A nanobody against the bacterial toxin CcdB

The site addressed here on the bacterial toxin CcdB posed a mixed chemical problem. It combined exposed strand backbone and a glycine-containing turn with hydrophobic side chains and charges of both signs. A binder had to cover this patchwork while compensating the polar groups that it cut off from water. All structures and binding outcomes below came from computation rather than experiment.

Target sequence: MARYDVFRNAAPRGGRDTPFLLDVQADLLSSLCTRVVVPLRLASGIPRPARTLQPCFTVGGVDVVMDTPAIVGAPVGALGERVGSLAPDGAVILAAIDLLLTGA

Starting nanobody sequence: QVQLVESGGGLVQPGGSLRLSCAASGFTFSDRAMSWVRQAPGEGFEWVSSILSDGATYDGDSAKGRFTTSRDDAKNTLYLQMSNLQPEDTGVYYCATPTTGSYGSGYSSWGQGTQVTVSS

Predicted complex (target, then binder):
């Protein structure tokens, strides 16, 4: 697994409204039993996403919003199948996280 | 080469049902998400539904409660079961391979489409 990989949300009740988890953890830290992830929520669940903080993506034909304020450490067992990567969008993703953490 | 061939369209009366099929070849079907997309006459494309490689489905507002998307990975076939069809469901229905990326990312491959016409 690599930073910016997108996984199915394997948590028992998480997959319906939060279909994916975005891995934002540095690859150097891959031995931990958890990953820092940001939920990718269905766009219908966040109809007015905050500019910059909650960027929008499409994953496997599903429109989602990166819910940056819900950033969390998830156990590796909650990460389902890898369904793709948002590495080309890394700058947008980091900008959202930077805004959350530093206000810049 | 990726090939997607839709079939099963036709003329139905309002309230009727149709089952669309999409035969896929040229890629590992079981590893890919698939989508149904439709286009009404004179309008843009509308996302109908997507199904992920694990079988999970996500429906657009127009499809909720009426359409069921499924896949048979052994036959490389995507299905759309449509019920309670209405005139506003009229259009050409495509199966397509979605991309992942920025919002509004499109589809890497499309079928030729199958016509669905709902009229009394």
């Amino acid at each position: 697994m690599a930073r910016y990989d997108v996984f199915r949300n394997a948590a028992p009740r998480g997959g319906r409204d939060t279909p994916f988890l975005l891995d934002v953890q540095a690859d150097l830290l891959s031995s931990l039993c958890t990953r820092v992830v940001v939920p990718l929520r269905l766009a219908s669940g966040i109809p007015r996403p905050a500019r910059t903080l909650q960027p929008c993506f499409t994953v496997g034909g599903v429109d989602v919003v990166m819910d940056t304020p819900a950033i969390v450490g998830a156990p590796v067992g909650a990460l389902g199948e890898r369904v793709g990567s948002l590495a080309p969008d890394g700058a947008v993703i980091l900008a959202a996280i930077d805004l959350l953490l530093t206000g810049a | 080469q990726v090939q997607l061939v839709e079939s099963g369209g036709g003329l139905v009366q309002p309230g009727g049902s149709l089952r669309l099929s999409c035969a896929a070849s040229g890629f590992t079907f079981s590893d890919r998400a698939m989508s149904w997309v439709r286009q009404a006459p004179g309008e843009g494309f509308e996302w109908v539904s997507s199904i992920l490689s694990d079988g999970a489905t996500y429906d657009g507002d127009s499809a909720k409660g009426r359409f069921t998307t499924s896949r048979d990975d052994a036959k490389n076939t995507l299905y759309l079961q449509m019920s309670n069809l209405q005139p506003e469901d009229t259009g050409v229905y495509y199966c397509a391979t979605p991309t992942t990326g920025s919002y509004g990312s499109g589809y890497s491959s499309w079928g030729q489409g199958t016509q669905v016409t709902v009229s009394s």

Residues are numbered sequentially along each chain, not by an antibody scheme. In the starting model, the nanobody's CDR3 loop ran along the target strand from C56 to V59, while CDR2 faced target R8, P19 and F20. The target's G60–G61 turn sat between the loops. Every mutation was made in the binder, and each round was compared with the parent sequence, meaning the best design up to that point.

The first round tested G101Y in CDR3, where the glycine formed a backbone-to-backbone hydrogen bond with target T58. The variant ranked far worse, and the model could not place it reliably on the toxin. Glycine permits close approach and unusual backbone angles, so a large aromatic ring probably disturbed the pairing of the two chains.

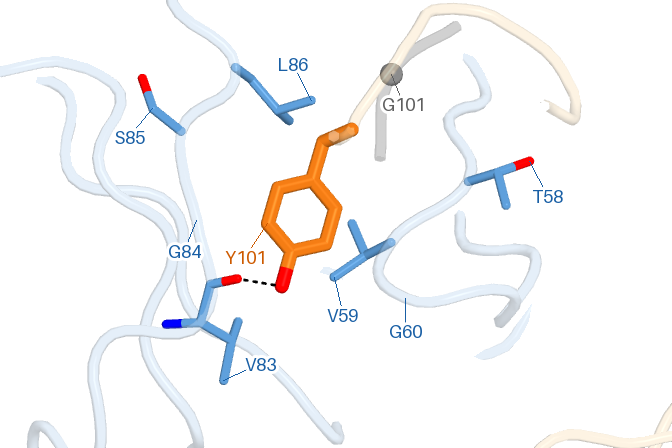
G101Y near target T58, V59 and G60, with the old side chain in gray, the new one in orange and target residues in blue. In every panel, a dashed line is a polar contact in that particular model; the text goes by what most predictions agree on, which may be fewer bonds.

Round 2 combined G104D+S105T, further along CDR3. The backbone of G104 hydrogen-bonded to target T58, which S105 only grazed. Predicted affinity was much lower, and no dependable complex emerged. Replacing glycine with a charged residue may have distorted the loop, although the effect of the threonine could not be separated out.

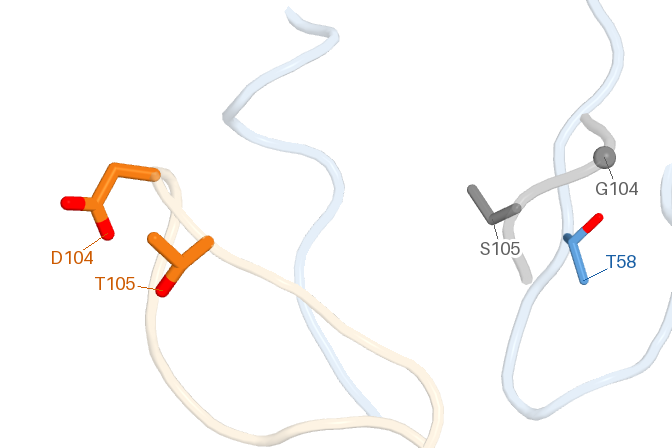
G104D+S105T beside target T58.

Round 3 made P98S, replacing a CDR3 proline that rested against target G60 and G61. This variant was predicted to bind far more weakly, and its position on the target was uncertain. Serine is more flexible and more polar than proline, so the mutation probably cost both loop rigidity and a snug surface for the turn.

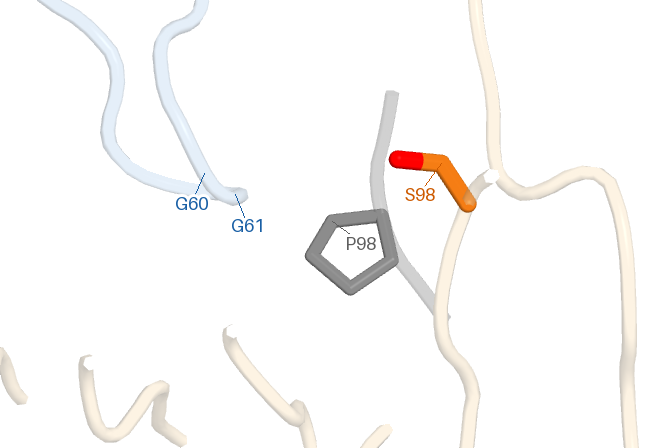
P98S at target G60 and G61.

Round 4 paired S53W+Y103R. In CDR2, S53 hydrogen-bonded to target E81; in CDR3, Y103 paired its backbone with target C56 and lay against C56, F57 and D63. The pair ranked far worse, with no trustworthy binding geometry. Tryptophan could have crowded the serine's polar contact, or arginine could have suited the tyrosine's surroundings poorly, and this round alone could not tell which.

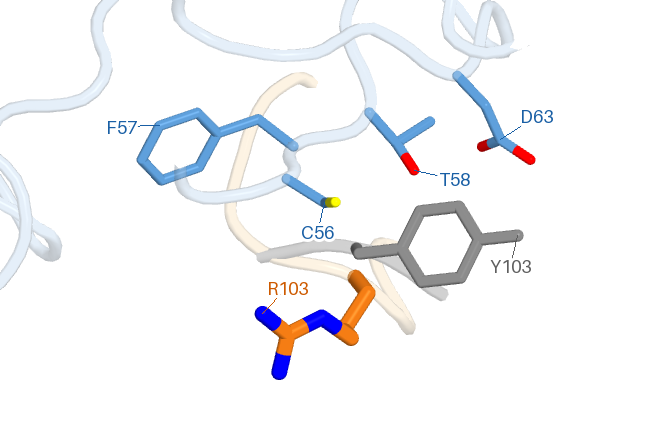
Y103R with target C56, F57, T58 and D63.

Round 5 turned to Y58N in CDR2. The tyrosine lay against target P19, L42 and V62, and hydrogen-bonded to target R8 and the backbone of G15. Predicted affinity fell sharply, leaving no credible placement. Asparagine can form hydrogen bonds, but it was probably too short and polar to cover this hydrophobic patch.

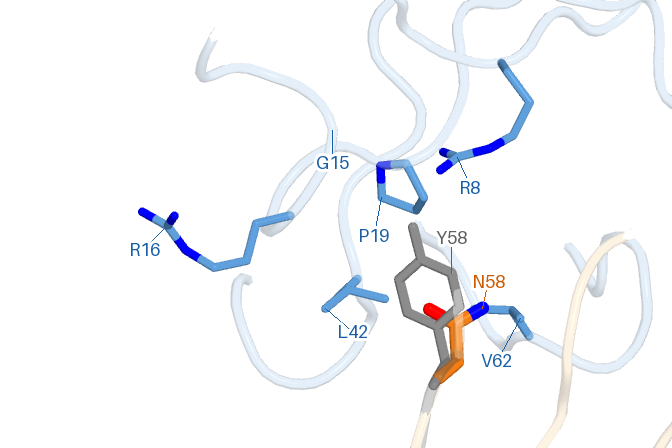
Y58N among target R8, G15, P19, L42 and V62.

Round 6 tried Y58F+S102R, changing the same tyrosine along with a CDR3 serine that only brushed target C56, F57, T58 and D89. The variant was predicted to bind more tightly and became the parent sequence. F58 gave up the tyrosine's hydrogen bonds but still covered target P19, L42 and V62, while R102 reached target D89 and formed a salt bridge. The ring thus seemed to matter more than its hydroxyl. The new charge pair was a plausible source of the gain, though the two mutations were not tested separately.

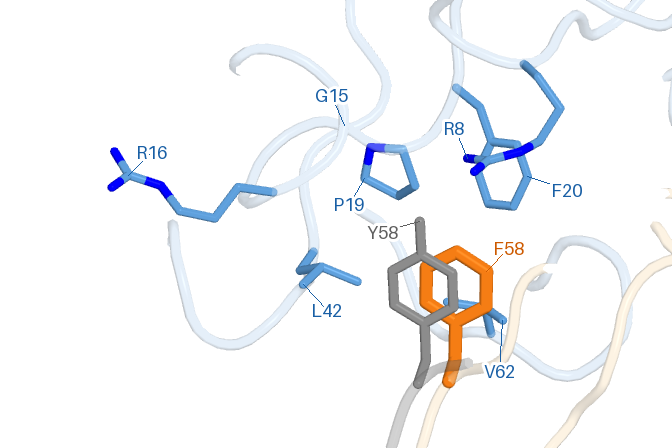
Y58F with target R8, G15, P19, L42 and V62.

In round 7, D54N altered a CDR2 aspartate that lay against target R8 and formed a salt bridge with it. The result ranked far worse, and the model no longer settled on a reliable complex. Asparagine keeps nearly the same shape without the charge, which suggested that attraction to the arginine helped to anchor CDR2.

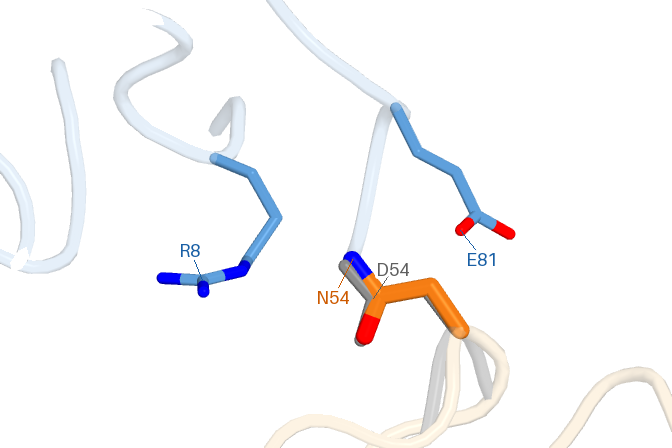
D54N near target R8 and E81.

Round 8 introduced S50I+F58Y. In the parent sequence, binder S50 hydrogen-bonded to the backbone of target G60 and touched G61, while F58 covered target P19, L42 and V62. Binding was predicted to be far weaker, with no convincing orientation. Because the starting design had docked with tyrosine at 58, isoleucine was the likelier cause: it added bulk beside the turn and had no hydroxyl to offer.

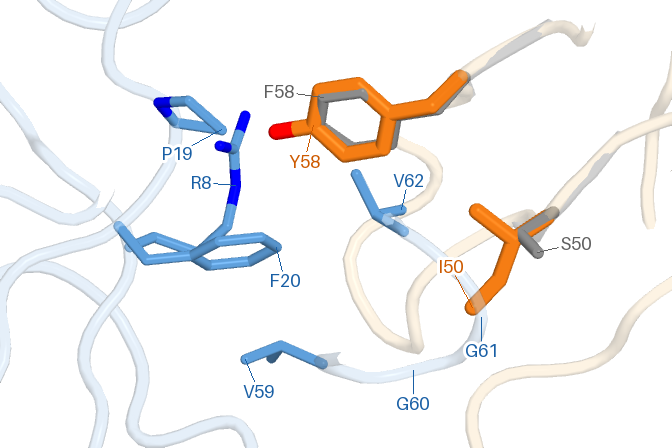
S50I+F58Y with target R8, P19, G60, G61 and V62.

Round 9 tested L52T+F58Y, changing the same phenylalanine and a CDR2 leucine that leaned on target R8 and F20. This pair ranked far worse and could not be docked with any certainty. The shorter, more polar threonine may have left target F20 poorly covered, although the tyrosine might also have contributed.

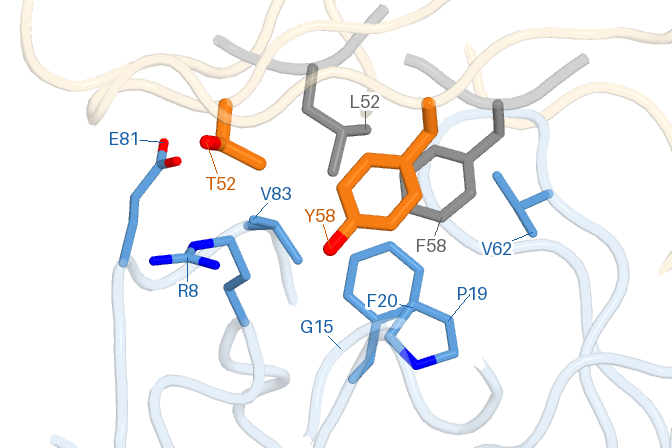
L52T+F58Y with target R8, P19, F20 and V62.

Round 10 made R102Y, replacing the arginine that lay against target D89 in a salt bridge. Predicted affinity was lower. The tyrosine contacted target F57 and V92 and kept a backbone hydrogen bond to D89, but the salt bridge was gone, as was the contact between binder L52 and target R8. Extra hydrophobic contact apparently did not repay these losses, and arginine stayed.

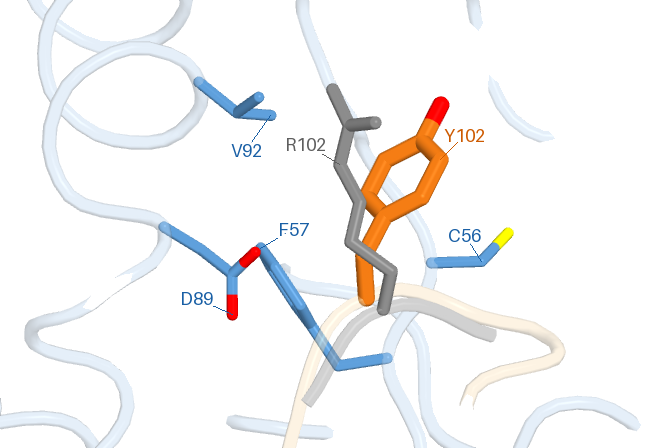
R102Y with target C56, F57, D89 and V92.

Round 11 combined A33V+T99S. A33, in CDR1, sat against target G60, whereas T99, in CDR3, made only glancing contact with target T58, G60 and G61. The variant was predicted to bind much more weakly, and its placement was unreliable. Valine may have crowded the turn, or the smaller serine may have supported CDR3 less well.

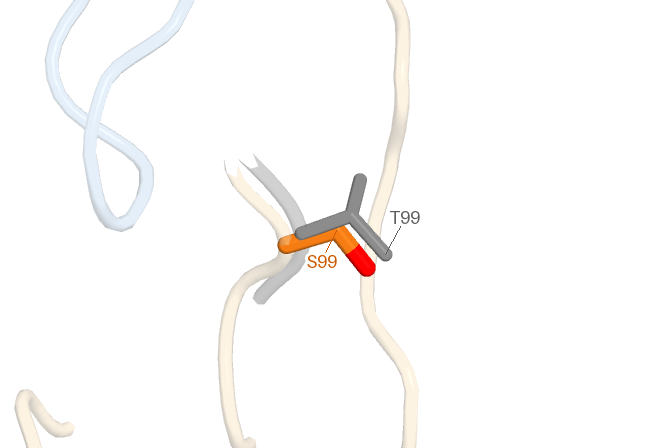
T99S, with no target residue near enough to be drawn.

Round 12 paired S50R+T99V, changing the serine bonded to the backbone of target G60 and the same lightly engaged threonine. It ranked far worse, with no well-defined complex. Valine is about the size of threonine, so the long, charged arginine beside the turn seemed the more disruptive mutation, though neither was isolated.

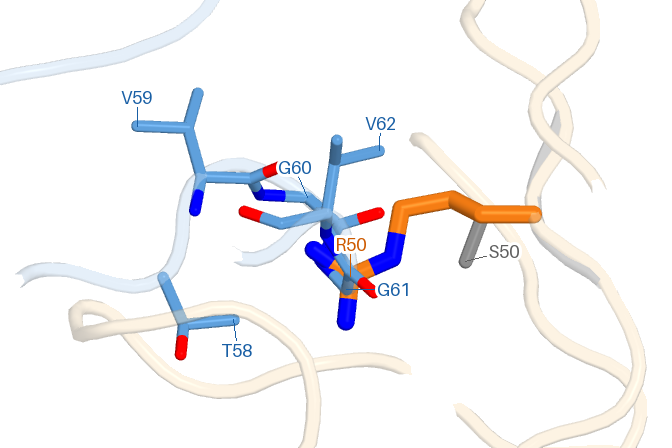
S50R with target V59, G60, G61 and V62.

Round 13 tried F58Y+G101S, altering the ring over target P19, L42 and V62 and the glycine paired with target T58. Predicted affinity was lower. Y58 kept the hydrophobic contacts and regained its hydrogen bonds to target R8 and G15, and S101 still paired with target T58. However, neighboring binder T100 lost its hydrogen bond to the backbone of target G60. Even a small side chain at 101 may have shifted the loop, although the tyrosine could have shared responsibility.

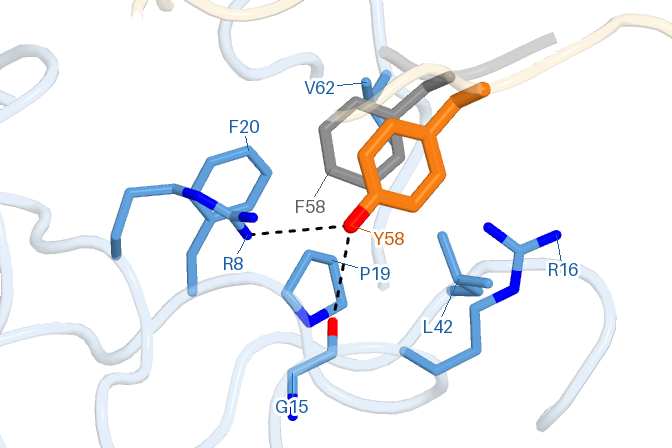
F58Y with target R8, G15, P19, L42 and V62.

Round 14 tested S35Y, at a CDR1 serine that only skimmed target G60 and G61. The variant ranked far worse, and the model found no dependable way to seat it. Light contact did not imply spare room: the tyrosine probably occupied space needed by the target's turn or by the binder's own loops.

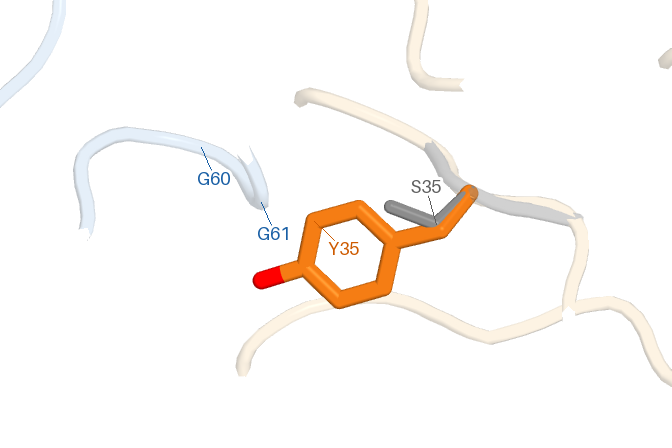
S35Y near target G60 and G61.

Round 15 made Y103R alone. In the parent sequence, the tyrosine paired its backbone with target C56 and lay against C56 and D63. This variant was predicted to bind more tightly and was carried forward. Arginine preserved those contacts, touched target F57 and added a salt bridge to D63. That apparently outweighed the loss of contact between binder S50 and target G61, and between binder L52 and target R8. In hindsight, S53W was the likelier problem in round 4, although the parent sequence had changed since then.

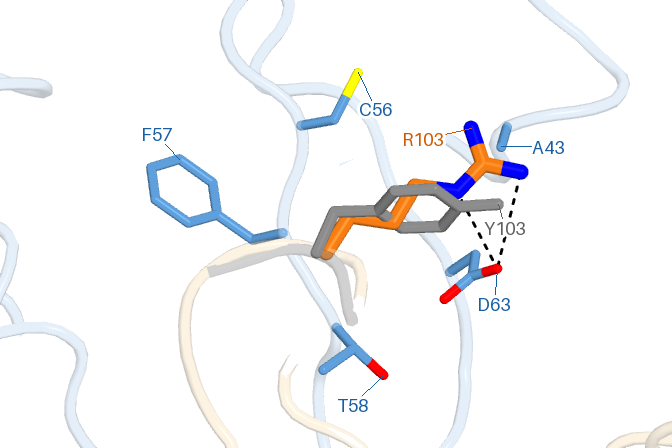
Y103R with target A43, C56, F57, T58 and D63.

Round 16 combined A33V+S50T, where the alanine touched target G60 and the serine hydrogen-bonded to its backbone. Predicted affinity was far lower. Both interactions survived, T50 added contacts with target G60 and V62, and binder W47 met target G61. Yet binder L52 lost target F20, and binder P98 lost target G61. Extra bulk around the turn probably pushed the binder out of its fit, a reminder that new local contacts can carry costs elsewhere.

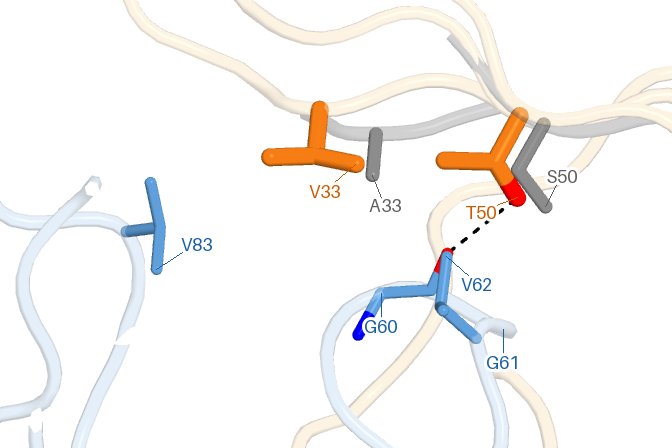
A33V+S50T with target G60, G61 and V62.

Round 17 made T99L, replacing the threonine that only grazed target T58, G60 and G61. The variant ranked better and became the parent sequence. Leucine touched the same residues just as lightly, so the contacts did not explain the gain. Better support for CDR3 within the binder was one possibility.

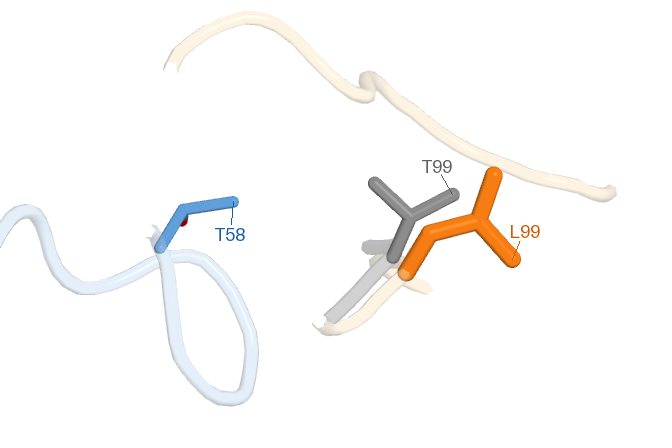
T99L near target T58.

The best design overall carried Y58F+T99L+S102R+Y103R. It was predicted to bind far more tightly than the starting nanobody, and its interface was modelled with confidence. In that model R103 kept its salt bridge to target D63, while R102 lay against target F57, D89 and V92 without a clear salt bridge of its own.

Final nanobody sequence: QVQLVESGGGLVQPGGSLRLSCAASGFTFSDRAMSWVRQAPGEGFEWVSSILSDGATFDGDSAKGRFTTSRDDAKNTLYLQMSNLQPEDTGVYYCATPLTGRRGSGYSSWGQGTQVTVSS

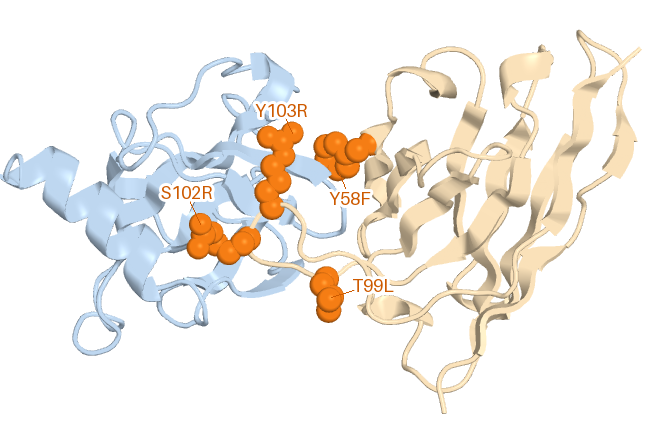
The whole final complex, with the target in pale blue, the binder in pale orange and side chains that differ from the start as orange spheres.

Taken together, the predictions favored a CDR3 that followed the target strand closely, with backbone bonds from binder 101 and 103, glycine kept at 101 and 104, proline at 98 and leucine at 99. Binder T100 extended this contact to target V59, G60 and L86. The preferred charges complemented the toxin's: aspartate at binder 54 for target R8, and arginines at 102 and 103 near target D89 and D63. Hydrophobic cover came from an aromatic ring at binder 58, phenylalanine in the best design, over target P19 and V62, and from L52 against target F20.

The predictions also favored keeping binder A33, S35 and S50 small around the target's G60–G61 turn, and S53 in place opposite target E81, although the evidence for 33, 50, 52, 53 and 104 came only from paired mutations. The changes they argued against were crowding that turn, replacing the CDR3 glycines or proline, neutralizing D54 and removing the ring at 58.